# Editing a minibinder against a lactoylglutathione lyase family enzyme

Target, a catechol 2,3-dioxygenase-like lactoylglutathione lyase family enzyme from Sphingobacteriaceae, or possibly one domain of it: MKLNHIGFAVTEVPATVEMLETYFGMVRAPQTPVSSKMAFLLDKNGSLITFFKTDDAVYPQIFHIGFMQETVEQVKELHEKITAGGYNPEEIREEHGRITFYFMAPGGFMVEVNSLIEEKRPELKDKVNSN

Starting binder, 78 residues: SNETDEELQARVDRIVAKLMKDVRKVLKEIKGVSKKEAAAKIKKVNNKVFAALMATPDGYVASFQPAAVLLIDALLAQ

The site combined a largely hydrophobic stretch of the target's strands, including H5, M38, F40, L48 and F52, with a loop carrying Q31, T32, P33, S35 and K37. The binder faced it with helices 2 and 3 and the loop between them. Every structure here was predicted, and every verdict on binding came from those predictions rather than from experiment.

Each mutant was compared with its parent, the best design up to that point. Its edits were carried forward only if it improved on that parent.

## A39T and M54Y

Both edits fell in helix 2, where A39 touched target Q31 and M54 lay against target S35 and K37. By the model, the mutant was about as likely to bind as the parent. T39 had no steady partner, while Y54 met target P33 and S35 and kept the backbone hydrogen bond to K37. The pose shifted and binder L53 lost its hold on target K37, so gains and losses may have cancelled.

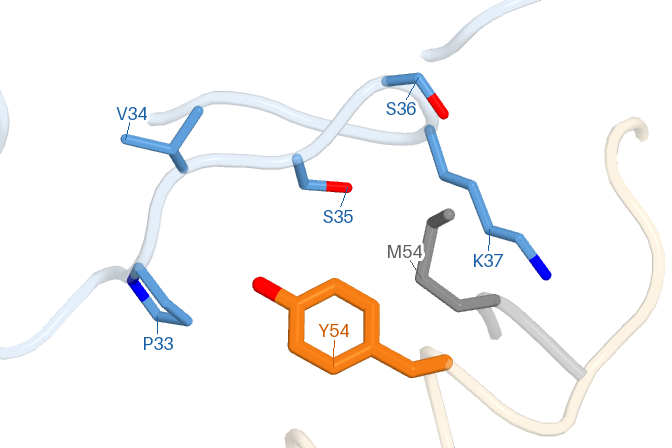
M54Y beside target P33 through K37, with the old side chain gray, the new one orange and target residues blue. Here and below, any dashes link polar atoms that lie close in one sampled model; some don't hold up in repeat predictions, and the text doesn't count them.

## V61Y

V61, in helix 3, rested against target K37. Tyrosine left the predicted likelihood of binding essentially unchanged. The ring additionally reached target F52 and K53, but the pose again shifted, separating binder L53 from target K37 and perhaps offsetting the added packing.

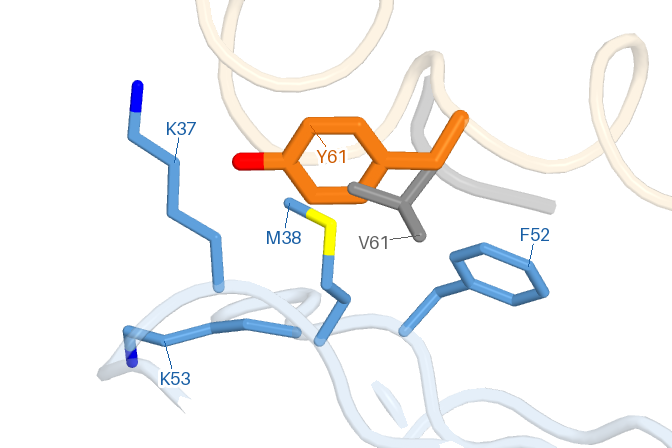
V61Y near target K37, M38, F52 and K53, with the old binder laid onto the new pose.

## K43R

K43 of helix 2 lay against target Q31. The model found the arginine mutant about as likely to bind as the parent. R43 kept the same partner, as might be expected when one long, positive side chain replaces another.

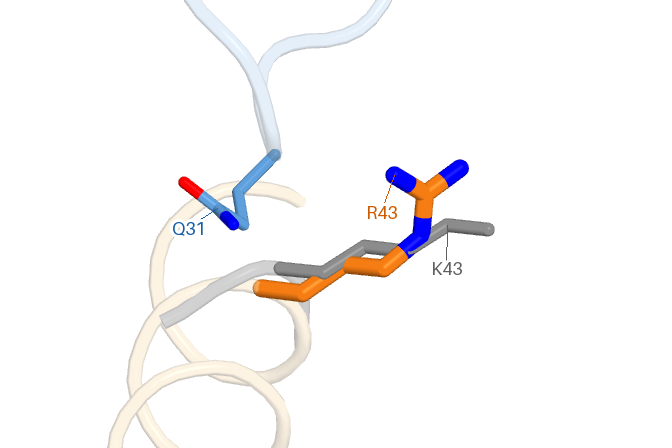
K43R beside target Q31.

## F50I

The ring of F50, in helix 2, contacted target P33 and M38. With isoleucine there, binding became less likely in the model, and the binder could not be placed with confidence. A shorter, branched side chain probably could not replace the ring's broad surface.

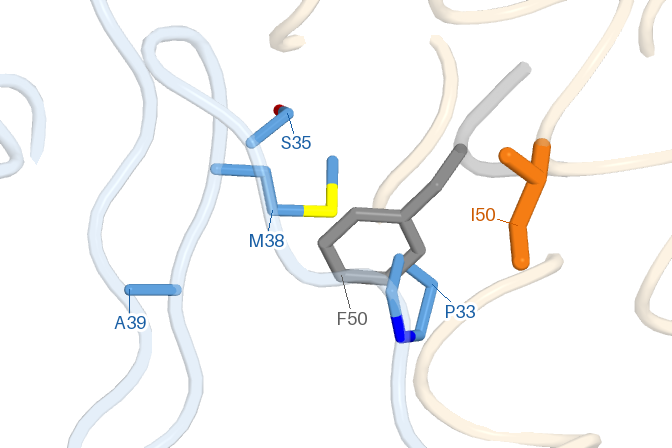
F50I with target P33, S35, M38 and A39.

## N46S

N46, in helix 2, only grazed target Q31 and T32. The serine mutant was more likely to bind, by the model, and became the parent. S46 settled against target T32, as did binder F50, and binder I42 reached target Q31. The smaller side chain may have let the helix fit more closely against the target loop.

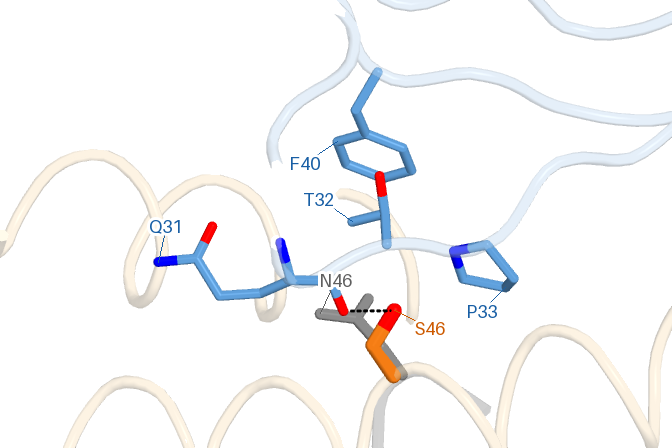
N46S with target Q31, T32, P33 and F40.

## L53W and D58E

L53 of helix 2 touched target K37 and M38 and shared a backbone hydrogen bond with K37. D58, in the binder's loop, formed a salt bridge to the same lysine. The double mutant was predicted to be far less likely to bind and had no reliable pose. Tryptophan may have been too bulky, or the longer glutamate may have misplaced its charge, but the two effects could not be separated.

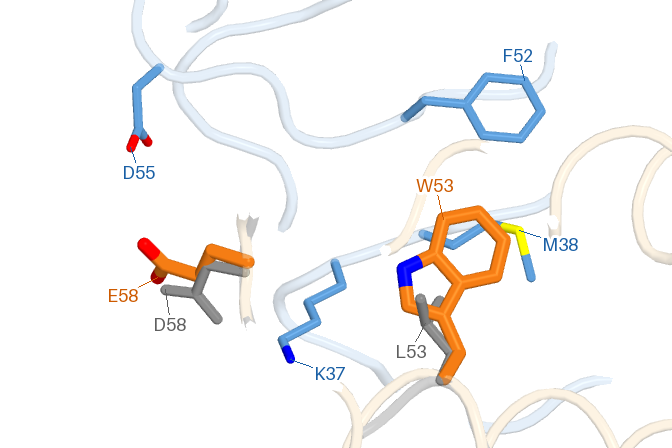
L53W and D58E, laid onto the parent's pose, near target K37, M38, F52 and D55.

## A68F

The methyl group of A68, in helix 3, met target F52. Phenylalanine made binding far less likely, according to the model. The ring touched both target M38 and F52, so the contacts alone did not explain the decline. Possibly there was too little room between helix and strands for it to fit comfortably.

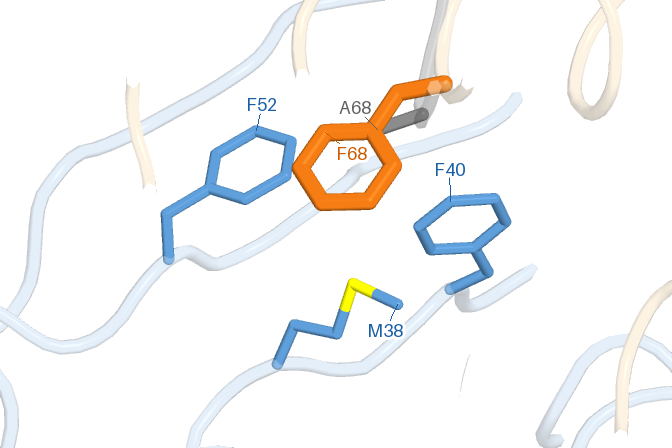
A68F facing target M38, F40 and F52.

## L76M

L76, late in helix 3, leaned on target N4. The modelled chance of binding hardly moved with methionine. M76 merely brushed target N4, G46 and L48, suggesting that the original contact contributed little in this parent.

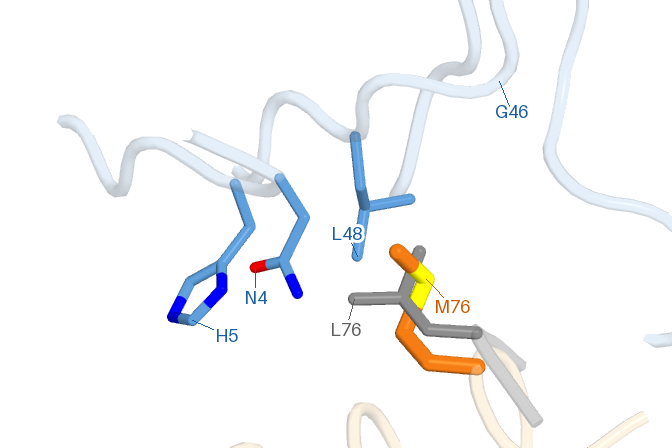
L76M with target N4, H5, G46 and L48.

## Q65V

Q65 of helix 3 made only glancing contact with target F52. The model judged the valine mutant more likely to bind, and Q65V joined N46S in the parent. V65 packed against target F52, whose ring probably suited a compact hydrophobic neighbour better than a flexible amide. Farther along, binder L76 reached target L48, and binder Q78 gained a hydrogen bond to target Q31.

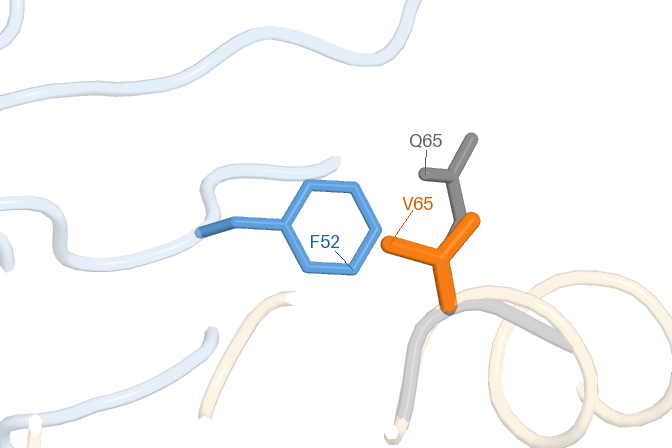
Q65V beside target F52.

## I72F

I72, in helix 3, sat against target H5, F40 and L48. Enlarging it to phenylalanine gave a mutant far less likely to bind in the prediction. F72 kept those partners, but binder L75 and L76 both lost target L48, and L76 also lost target N4. The ring may have propped the end of the helix away from the strands.

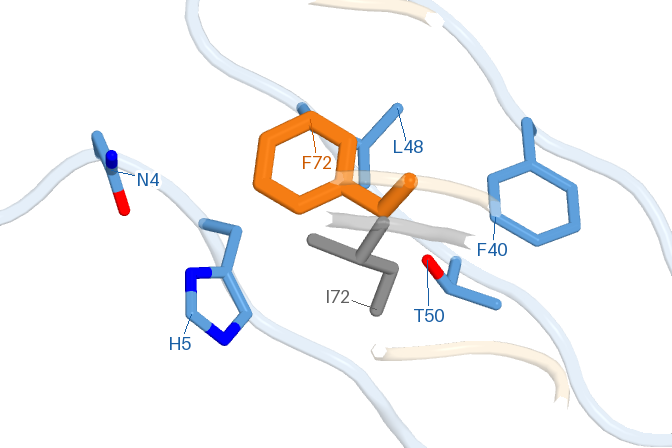
I72F among target N4, H5, F40, L48 and T50.

## S46Q and L75M

In this parent, S46 hydrogen-bonded to the backbone of target Q31, while L75 of helix 3 contacted target A29, Q31, F40 and L48. Together the edits made binding far less likely, by the model, and no dependable arrangement of the complex emerged. Glutamine may have crowded the target loop, or methionine may have fitted less well than leucine. Neither was tested alone.

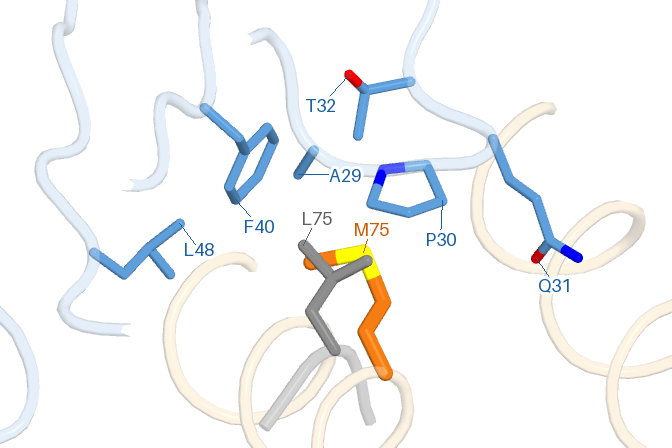
L75M with target A29 through T32, F40 and L48.

## I72A

This edit shortened I72, which still touched target H5, F40 and L48, to alanine. Binding was predicted to be more likely, and I72A was carried forward. A72 only skimmed target F40 and L48. Binder L76 exchanged target N4 for H5, and binder L75 lost target L48. Taken with I72F, the result suggested that leaving room for the helix to settle mattered more here than the side chain's own contacts.

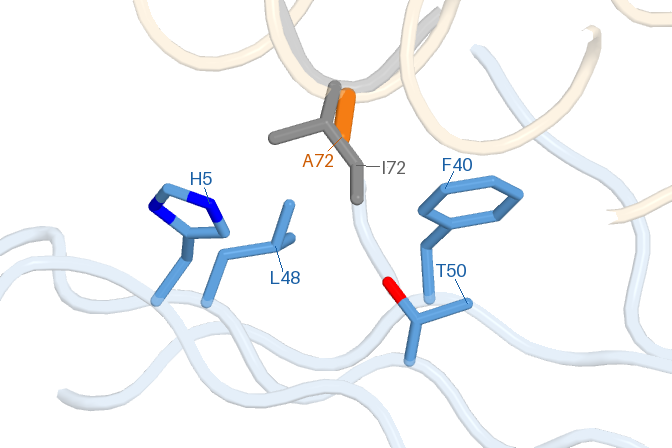
I72A facing target H5, F40, L48 and T50.

## K43D and S46L

Both old residues engaged target Q31, K43 by packing and S46 by a hydrogen bond to its backbone. The model rated this mutant far less likely to bind and could not position it confidently. Leucine lacks serine's hydroxyl and needs more space, while aspartate is shorter than lysine and opposite in charge. Either edit, or both, could have disrupted the fit along the loop.

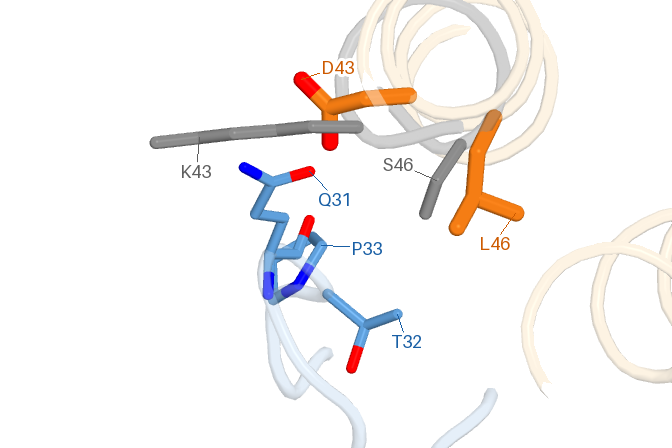
S46L and K43D beside target Q31, T32 and P33.

## N2G and L53I

N2, near the binder's amino terminus, had no steady target contact, whereas L53 engaged target K37 and M38. By the model, the mutant was less likely to bind. G2 found no partner either, and I53 kept target M38 but lost both the packing and the hydrogen bond with K37. Binder D58 also came near the like-charged target D55. Isoleucine's branching close to the backbone was a plausible cause, though an effect of N2G could not be excluded.

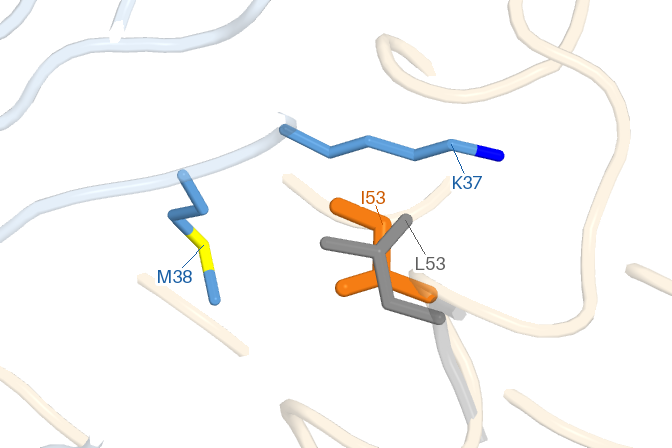
L53I beside target K37 and M38.

## K43R and V69S

K43 rested on target Q31, while V69 of helix 3 had no lasting contact with the target. This pair raised the predicted likelihood of binding, and both edits entered the parent. R43 kept target Q31, S69 remained without a partner, and binder A72 now packed against target F40. K43R alone had made little difference in the starting design, but the background had since changed, so neither edit could be given the credit. The contacts offered little explanation.

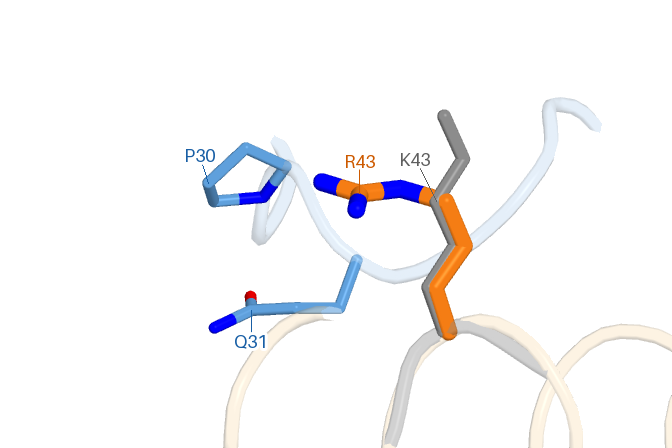
K43R beside target P30 and Q31.

## R43G

This edit removed the side chain of R43, which lay along target Q31. The mutant was less likely to bind, in the model's estimate. G43 scarcely reached Q31, although binder Q78 gained a hydrogen bond to that target residue. Lost packing and glycine's tendency to destabilize helices could both have contributed.

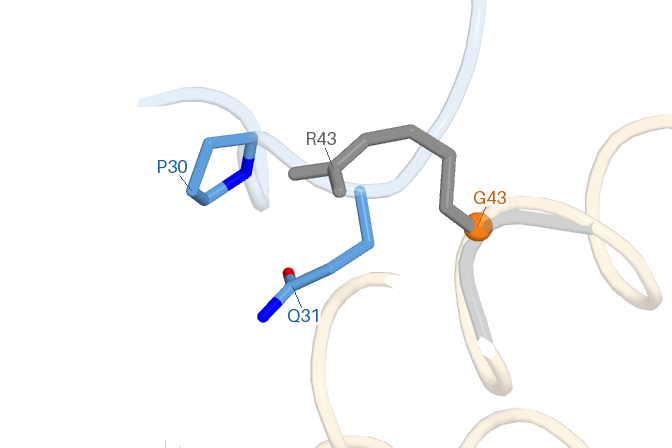
R43G beside target P30 and Q31.

## F50I in the edited parent

By this stage F50 contacted target T32, P33, S35, M38 and F40. Replacing it with isoleucine left the binder far less likely to bind, by the model. I50 retained only target P33 and M38. Binder S46 also lost its hydrogen bond to target Q31, and binder A72 lost target F40. The ring appeared to bridge the target's loop and strands, helping to hold other contacts in place.

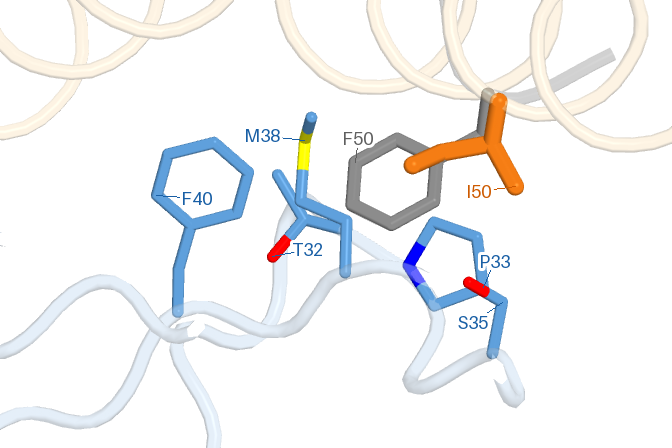
F50I among target T32, P33, S35, M38 and F40.

## The resulting design

The best design carried K43R, N46S, Q65V, V69S and I72A, and the model rated it far more likely to bind than the starting binder.

Final sequence: SNETDEELQARVDRIVAKLMKDVRKVLKEIKGVSKKEAAAKIRKVSNKVFAALMATPDGYVASFVPAASLLADALLAQ

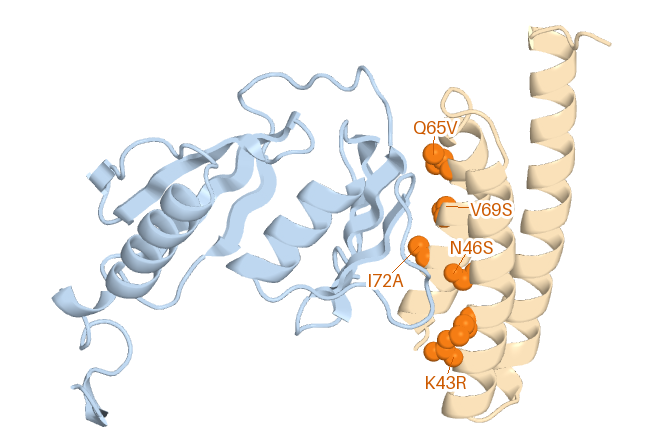
The whole final complex, with the target pale blue, the binder pale orange and side chains that differ from the start as orange spheres.

## What the target wants from a binder

Along helix 2, the predictions favored an aromatic F50 spanning the target's loop and its M38 and F40, a small, hydrogen-bonding S46 beside target Q31 and T32, and a long lysine or arginine at position 43 against Q31. Around target K37, they favored keeping binder L53 and the D58 salt bridge, although those positions were edited only in double mutants.

Along helix 3, they favored compact nonpolar side chains: valine at 65 against target F52, and alanines at 68 and 72 facing the strands. Binder L71, L75 and L76 completed the hydrophobic surface, with methionine tolerated at 76.

The edits to avoid, by the model, were phenylalanine at 68 or 72, isoleucine at 50 and glycine at 43. Larger residues at 46 or 53 were also suspect, chiefly on the evidence of paired edits. Overall, the predictions favored one broad aromatic anchor, with small side chains where the helices seemed to approach the target most closely.